# Editing a nanobody against a BrnT family toxin

The target is a BrnT family toxin, the toxic partner in a bacterial toxin-antitoxin pair. Its binding site spans several strands, with helix and loop residues alongside, and mixes hydrophobic side chains with charged ones.

Target sequence: MFEWDENKASLNLKKHGISFEKTQSCFSDPGIVMGHDLSHSGNEDRYIGIAKSEAGRILTFIFTIRRARNGKETFRIISSRQASSKERKAYPR

Starting nanobody (VHH) sequence: QVQLQESGGGLVQAGGSLRLSCAASGRISINANRGWYRQAPGKERELVATIPIPTGPKYADSVRGRFTIARDNAKNTVYLQMNSLNPEDTAVYYCNANELDARTLEVLEYWGQGTQVTVSS

Structure prediction before any mutation:
């Protein structure tokens, strides 16, 4: 399950040219790598992901994960952009 | 520090089944990519299956339809159910976890010690 703030999604599209819908497709990439973003984990646990979208571009995105009592997970997309050269090197392919 | 421990290996007759377990200790991220690799004598280590969050499982062609990877987040454990085993499945099986270090942008890689699976005819 995925969610996001629509105002943040609009700002992200304007600033980076990347929709959160496209970013959602990255979560289906078996080559996805993720890590805990300690610099932004104050009030909530934030994660950085690097993965290929369905359009073939490697994106870097920030998200949070919320887990329900039944174990169901909701991924909240916070920001997304095209991966830098350094970030592309972390992608396994 | 993260440690991975495999269990469930052993000797089994062709056509039989085994279930491997990989328990993680320490603070592994729930979003770490978890998987199984195997290495037969004289061969390179090869991917068997992965189950990255939130993607569904992925399998090598040689095991698709026979092996099932599953994740139990409450126990921090990943399983490999192996059915319809044949002698070609004989190998040391290693569990693996990968996660991105957000500060350095390096992939941290963790491996278990391996568990032997031997399939006799």
């Amino acid at each position: 399950m995925f969610e996001w703030d629509e105002n943040k999604a609009s700002l992200n599209l304007k600033k980076h040219g990347i929709s959160f819908e496209k970013t959602q497709s990255c979560f289906s990439d078996p080559g996805i790598v993720m890590g805990h973003d300690l610099s932004h984990s104050g009030n909530e646990d934030r994660y950085i992901g690097i993965a290929k979208s369905e359009a073939g571009r490697i994106l870097t995105f920030i998200f949070t994960i919320r887990r329900a009592r039944n174990g169901k997970e909701t991924f909240r997309i916070i920001s997304s952009r095209q991966a830098s050269s350094k970030e592309r090197k972390a992608y396994p392919r | 520090q993260v440690q991975l421990q495999e269990s469930g290996g052993g000797l089994v007759q062709a056509g039989g089944s085994l279930r491997l377990s990989c328990a993680a200790s320490g603070r592994i991220s729930i979003n770490a990519n978890r998987g199984w690799y195997r290495q037969a004598p004289g061969k390179e280590r090869e991917l068997v299956a992965t189950i990255p969050i939130p993607t569904g499982p992925k399998y090598a062609d040689s095991v698709r339809g026979r092996f099932t990877i599953a994740r139990d987040n409450a126990k921090n454990t990943v399983y490999l159910q192996m059915n319809s085993l044949n002698p070609e499945d004989t190998a040391v099986y290693y569990c693996n976890a990968n996660e991105l270090d957000a500060r350095t942008l390096e992939v941290l890689e963790y491996w278990g010690q391996g568990t032997q699976v031997t399939v006799s005819s």

All structures and binding changes here come from a computer model's assessment of predicted interfaces, and none is measured. Every edit is to the binder, within its loops CDR1, CDR2 and CDR3. Each design is built on the running best, initially the starting nanobody, and compared with it.

## P54->L/T55->K/L100->Q/A102->F

In CDR2, P54 rests on target F27 and F75, and T55 on target F27 and S28. In CDR3, L100 lies against target V33, M34, I48 and I50, and A102 against target D37. What happens when all four change?

Result: The design ranks worse, and its placement on the target is uncertain. Lost hydrophobic contact may contribute, but the four effects cannot be separated.

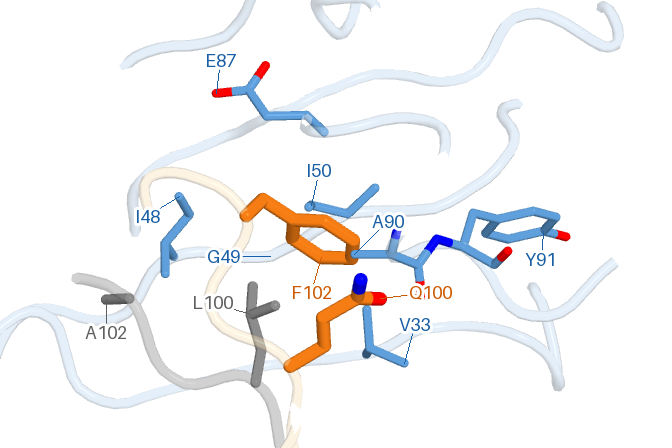
L100->Q/A102->F overlaid on the earlier pose near target V33, I48 and I50, with old side chains gray, new ones orange and target residues blue. Each close-up shows one of several predicted models, with close polar atoms joined by dashes; the text counts only contacts that most of the models share.

## E99->D/L105->E

In CDR3, E99 grazes target M34, while L105 leans on target K86 and E87. How do a shorter acid and an added acid fare?

Result: Predicted binding is reduced, and no reliable pose emerges. Glutamate could pair with target K86, but repulsion from E87 or the loss of leucine's packing may outweigh that. E99->D could also be responsible.

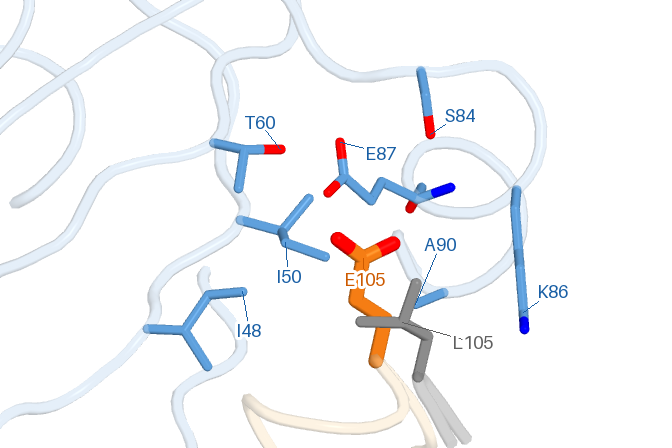
L105->E overlaid on the earlier pose near target K86, E87 and A90.

## L100->Q

Besides touching target V33, M34, I48 and I50, L100 forms a backbone-to-backbone hydrogen bond with M34. Can a polar side chain of similar size serve here?

Result: This edit alone is predicted to be deleterious, leaving no dependable pose. Glutamine's amide probably gives up water without finding partners among these hydrophobic side chains.

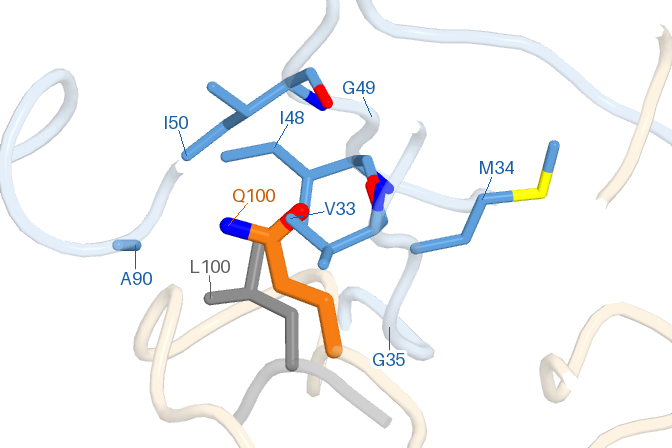
L100->Q overlaid on the earlier pose among target V33, M34, I48 and I50.

## I53->L

I53 in CDR2 sits against target F75. Does moving the branch in its side chain matter?

Result: The edit is predicted to be neutral and is not kept. Leucine meets the same ring, apparently offering an equivalent hydrophobic surface.

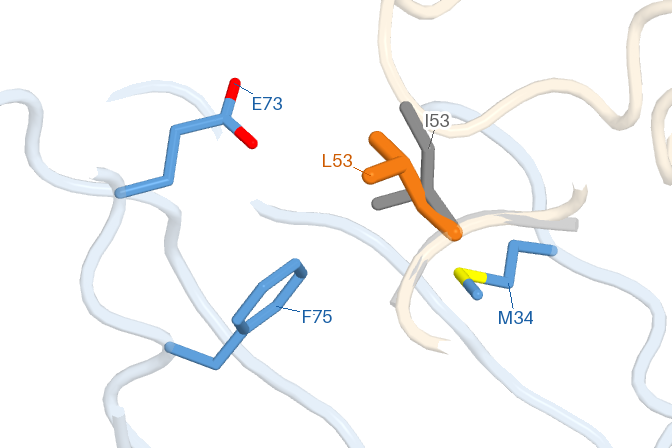
I53->L with target M34, E73 and F75.

## T55->I

T55 in CDR2 contacts target F27 and S28. What follows from trading its hydroxyl for more hydrocarbon?

Result: Predicted binding is essentially unchanged, so threonine stays. Isoleucine keeps both contacts and reaches target P30, but the extra contact brings no evident advantage.

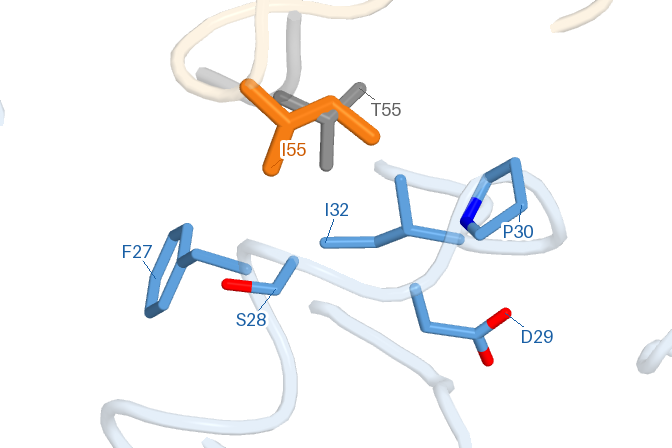
T55->I with target F27, S28 and P30.

## E99->D/L100->D

E99 lightly touches target M34, and L100 covers the strand patch around target I48 and I50. How does CDR3 do with two aspartates?

Result: The design comes out behind in the prediction, with no trustworthy placement. Burying a charge on that patch is probably costly, in keeping with L100->Q, although neither aspartate is tested alone.

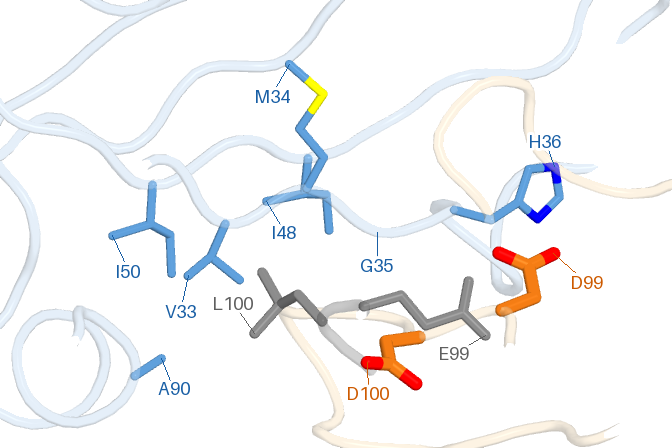
E99->D/L100->D with target V33, M34, I48 and I50.

## I30->N/G56->N

I30 in CDR1 lies against target R67, while G56 in CDR2 has no consistent partner. What do two asparagines do?

Result: The pair is predicted to improve binding and joins the running best. N30 loses steady contact with the target, N56 brushes target F27, and binder N33 gains a hydrogen bond to the backbone of target P30. The benefit may be indirect, through how the loops settle, and neither edit can take sole credit.

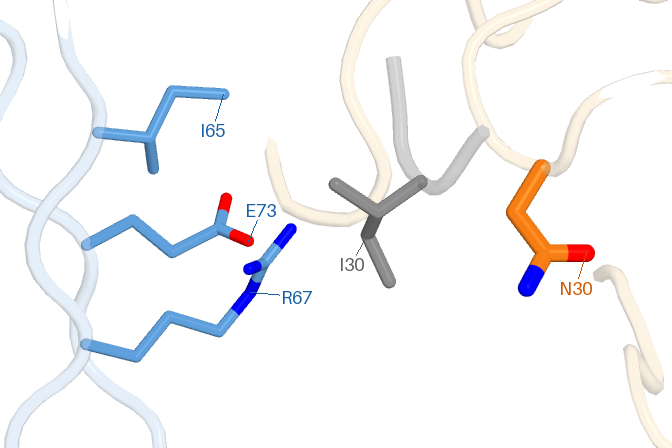
I30->N with target I65, R67 and E73.

## P54->F

In the running best, P54 only skims target E73. What happens with an aromatic ring at this CDR2 position?

Result: The design ranks better, and F54 is carried forward. It nestles against target F27, I32, M34 and F75. Neighboring binder residues gain contacts, while others disappear, including the hydrogen bond from binder N33. Covering hydrophobic surface may help, as may freeing the loop from proline's constraint.

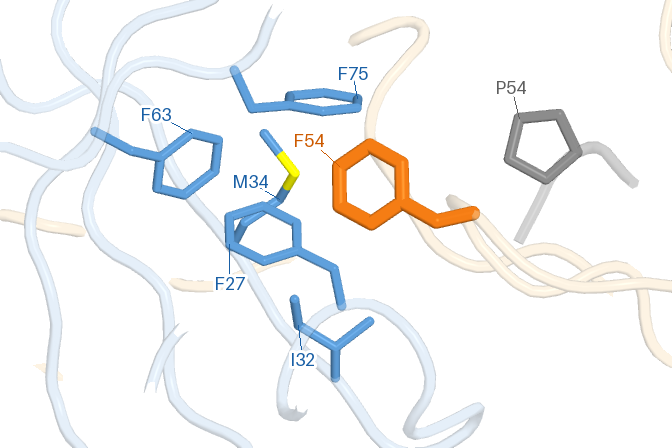
P54->F with target F27, I32, M34 and F75, the old binder overlaid on the new pose.

## N31->V/P52->T/P57->T/K58->R

N31 in CDR1 touches target M34. In CDR2, P52 and K58 both meet target P30, and P57 makes no lasting contact. How does this combination fare?

Result: Predicted binding is improved, and all four edits are kept. The pose shifts, with V31 against target M34, G35 and Y47, and T52 against target P30 and I32. T57 has no steady partner, and R58 only grazes target P30 and G31. Binder N56 gains a hydrogen bond to the backbone of target F27, though other CDR2 contacts are lost. Valine's hydrophobicity and the removal of two prolines are plausible contributors, neither isolated.

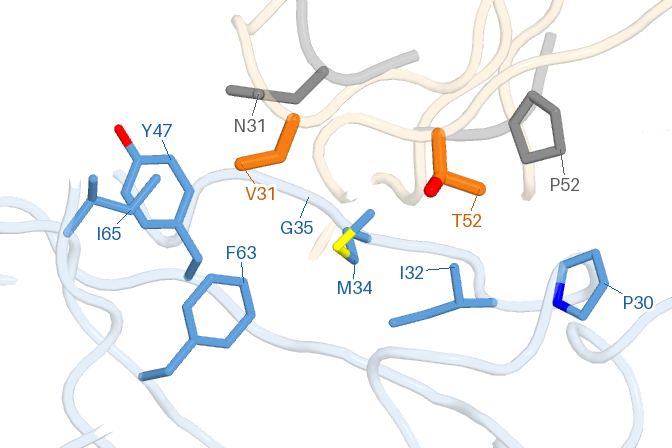
N31->V/P52->T with target P30, I32, M34, G35 and Y47.

## V107->I

V107 in CDR3 rests on A90 in a target helix. Does one more carbon make a difference?

Result: The design ranks about the same, and valine remains. Isoleucine touches target V33 instead, seemingly exchanging one small hydrophobic contact for another.

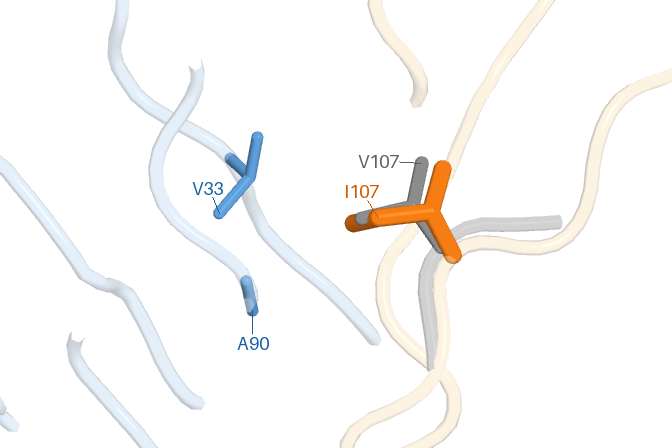
V107->I with target V33 and A90.

## L100->A

L100 now contacts target M34, I48 and I50 and retains its backbone hydrogen bond to M34. What if its side chain shrinks to a methyl group?

Result: The edit is predicted to impair binding severely and is dropped. The hydrogen bond survives, but the packing vanishes, and contacts gained by binder N56 and A102 do not compensate. This suggests that leucine's hydrophobic bulk supplies much of the position's value.

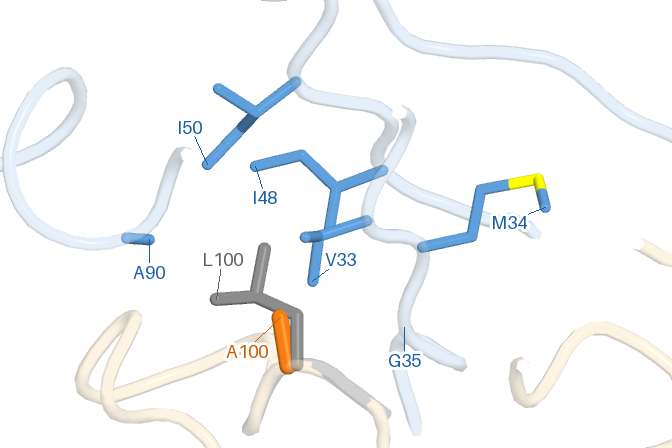
L100->A with target M34, I48 and I50.

## F54->D

F54 lies among target F27, M34, F63 and F75. How does a small, charged residue fare in its place?

Result: The change is predicted to be neutral, and phenylalanine stays. D54 still touches target F27 and F75, binder I53 picks up target F75, and binder N56 moves its hydrogen bond to the backbone of target S28. The contacts do not fully explain this tolerance. Perhaps the earlier gain owes more to losing proline than to adding a ring, or the loop now adjusts to compensate.

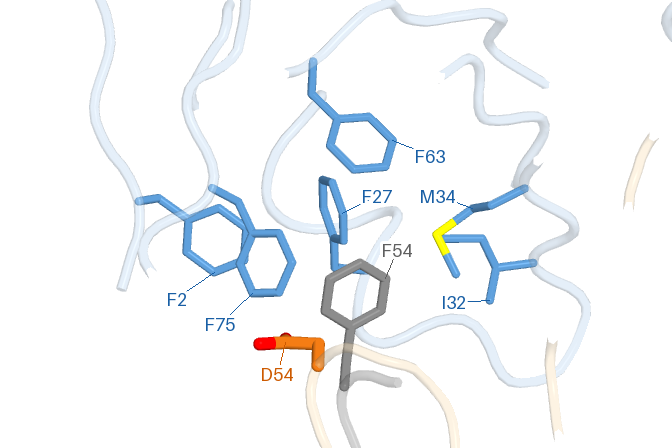
F54->D with target F27, M34, F63 and F75.

## E99->R

E99 in CDR3 makes only glancing contact with target M34. What does reversing its charge do?

Result: The prediction comes out about level, so glutamate is retained. Arginine touches target M34 just as lightly, suggesting that charge matters little here.

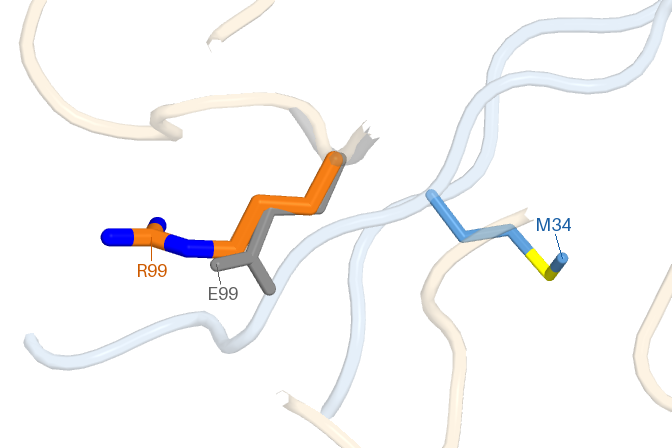
E99->R beside target M34.

## I53->Y

I53 in CDR2 currently leans on target M34. What comes of a larger ring bearing a hydroxyl?

Result: The edit is predicted to be beneficial and enters the running best. Y53 lies against target I65 and E73 and hydrogen-bonds to E73, while binder F54, N56 and A102 gain contacts. Tyrosine probably suits this mixed surface by combining reach with a hydrogen bond donor, which the isoleucine and leucine side chains lack.

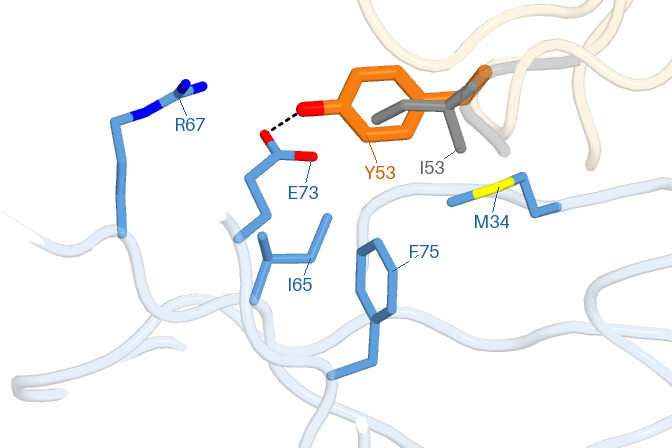
I53->Y with target M34, I65 and E73.

## V31->F/N98->I/L100->A/A102->R

V31 in CDR1 meets target M34 and Y47. In CDR3, N98 skims target V33, L100 covers target M34, I48 and I50, and A102 touches target D37. What happens when bulk is redistributed among them?

Result: The design ranks far worse and is set aside. F31 adds target I65, which binder Y53 loses. I98 has no stable contact, R102 reaches target H36 and I48, and A100 keeps only its backbone hydrogen bond. Given its effect alone, L100->A is the likely main cause, and the larger residues elsewhere do not rescue it.

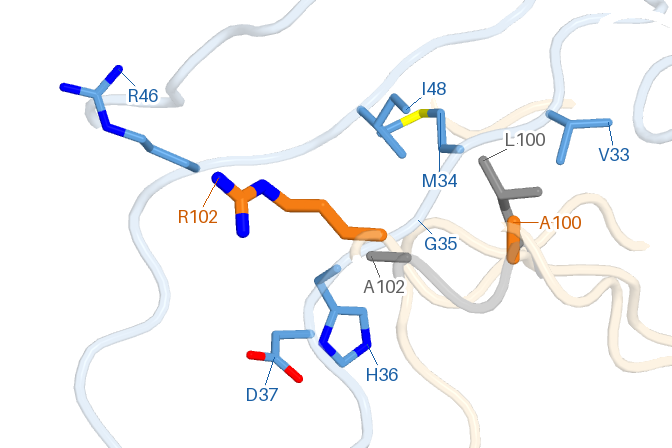
L100->A/A102->R with target M34, H36, D37 and I48.

## N56->Y/L100->I

N56 in CDR2 hydrogen-bonds to the backbone of target F27 and touches target S28 and P30. L100 sits on target M34, I48 and I50. How do a ring and a leucine isomer fare together?

Result: The design falls behind in the prediction, and neither edit is kept. Y56 lies along target S28, D29 and P30 without the hydrogen bond. I100 keeps leucine's contacts and adds target V33 and G49, but binder T52, F54 and L105 lose contacts. The missing bond or isoleucine's different shape could each be responsible.

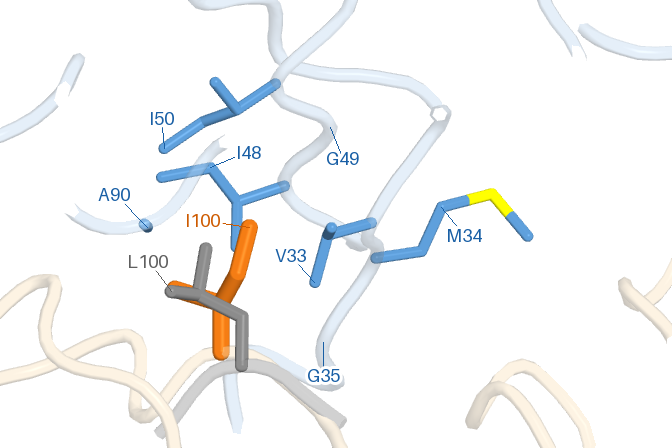
L100->I with target V33, M34, I48, G49 and I50.

## The overall best design

The best design carries I30->N/N31->V/P52->T/I53->Y/P54->F/G56->N/P57->T/K58->R. It ranks far better than the start, and its interface is predicted with confidence.

Final sequence: QVQLQESGGGLVQAGGSLRLSCAASGRISNVANRGWYRQAPGKERELVATITYFTNTRYADSVRGRFTIARDNAKNTVYLQMNSLNPEDTAVYYCNANELDARTLEVLEYWGQGTQVTVSS

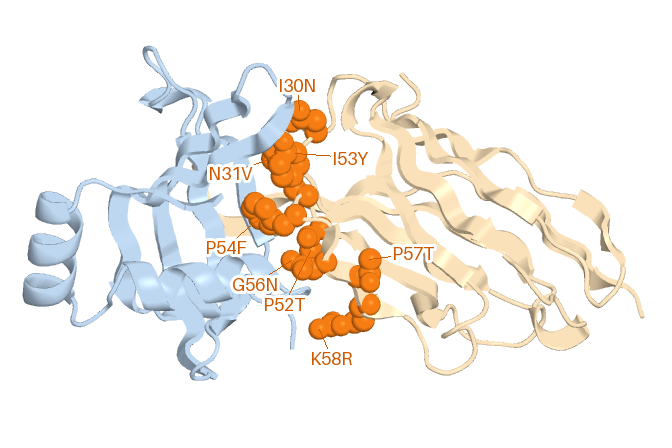
The whole final complex, with the target pale blue, the binder pale orange and side chains that differ from the start as orange spheres.

## What this target wants from a binder

Most clearly, the predictions favor leucine at binder position 100, covering target M34, I48 and I50 while its backbone pairs with M34. Alanine and glutamine each rank worse there alone, and aspartate and isoleucine do so alongside other edits.

In CDR2, they favor tyrosine at 53, reaching target I65 and E73, and phenylalanine over proline at 54, although aspartate later does about as well. Valine at 31 against target M34 and Y47, threonine at 52 against target P30 and I32, and asparagine at 56 bonding to the target backbone also belong to the favored interface, but their support comes only from combined edits.

The substitutions tried singly at binder positions 55, 99 and 107 make little predicted difference. The predictions argue against a small or polar residue at 100 and, less certainly, an acid at 105 beside target K86 and E87. They also caution against adding contacts for their own sake, since a side chain that touches more of the target does not always rank better.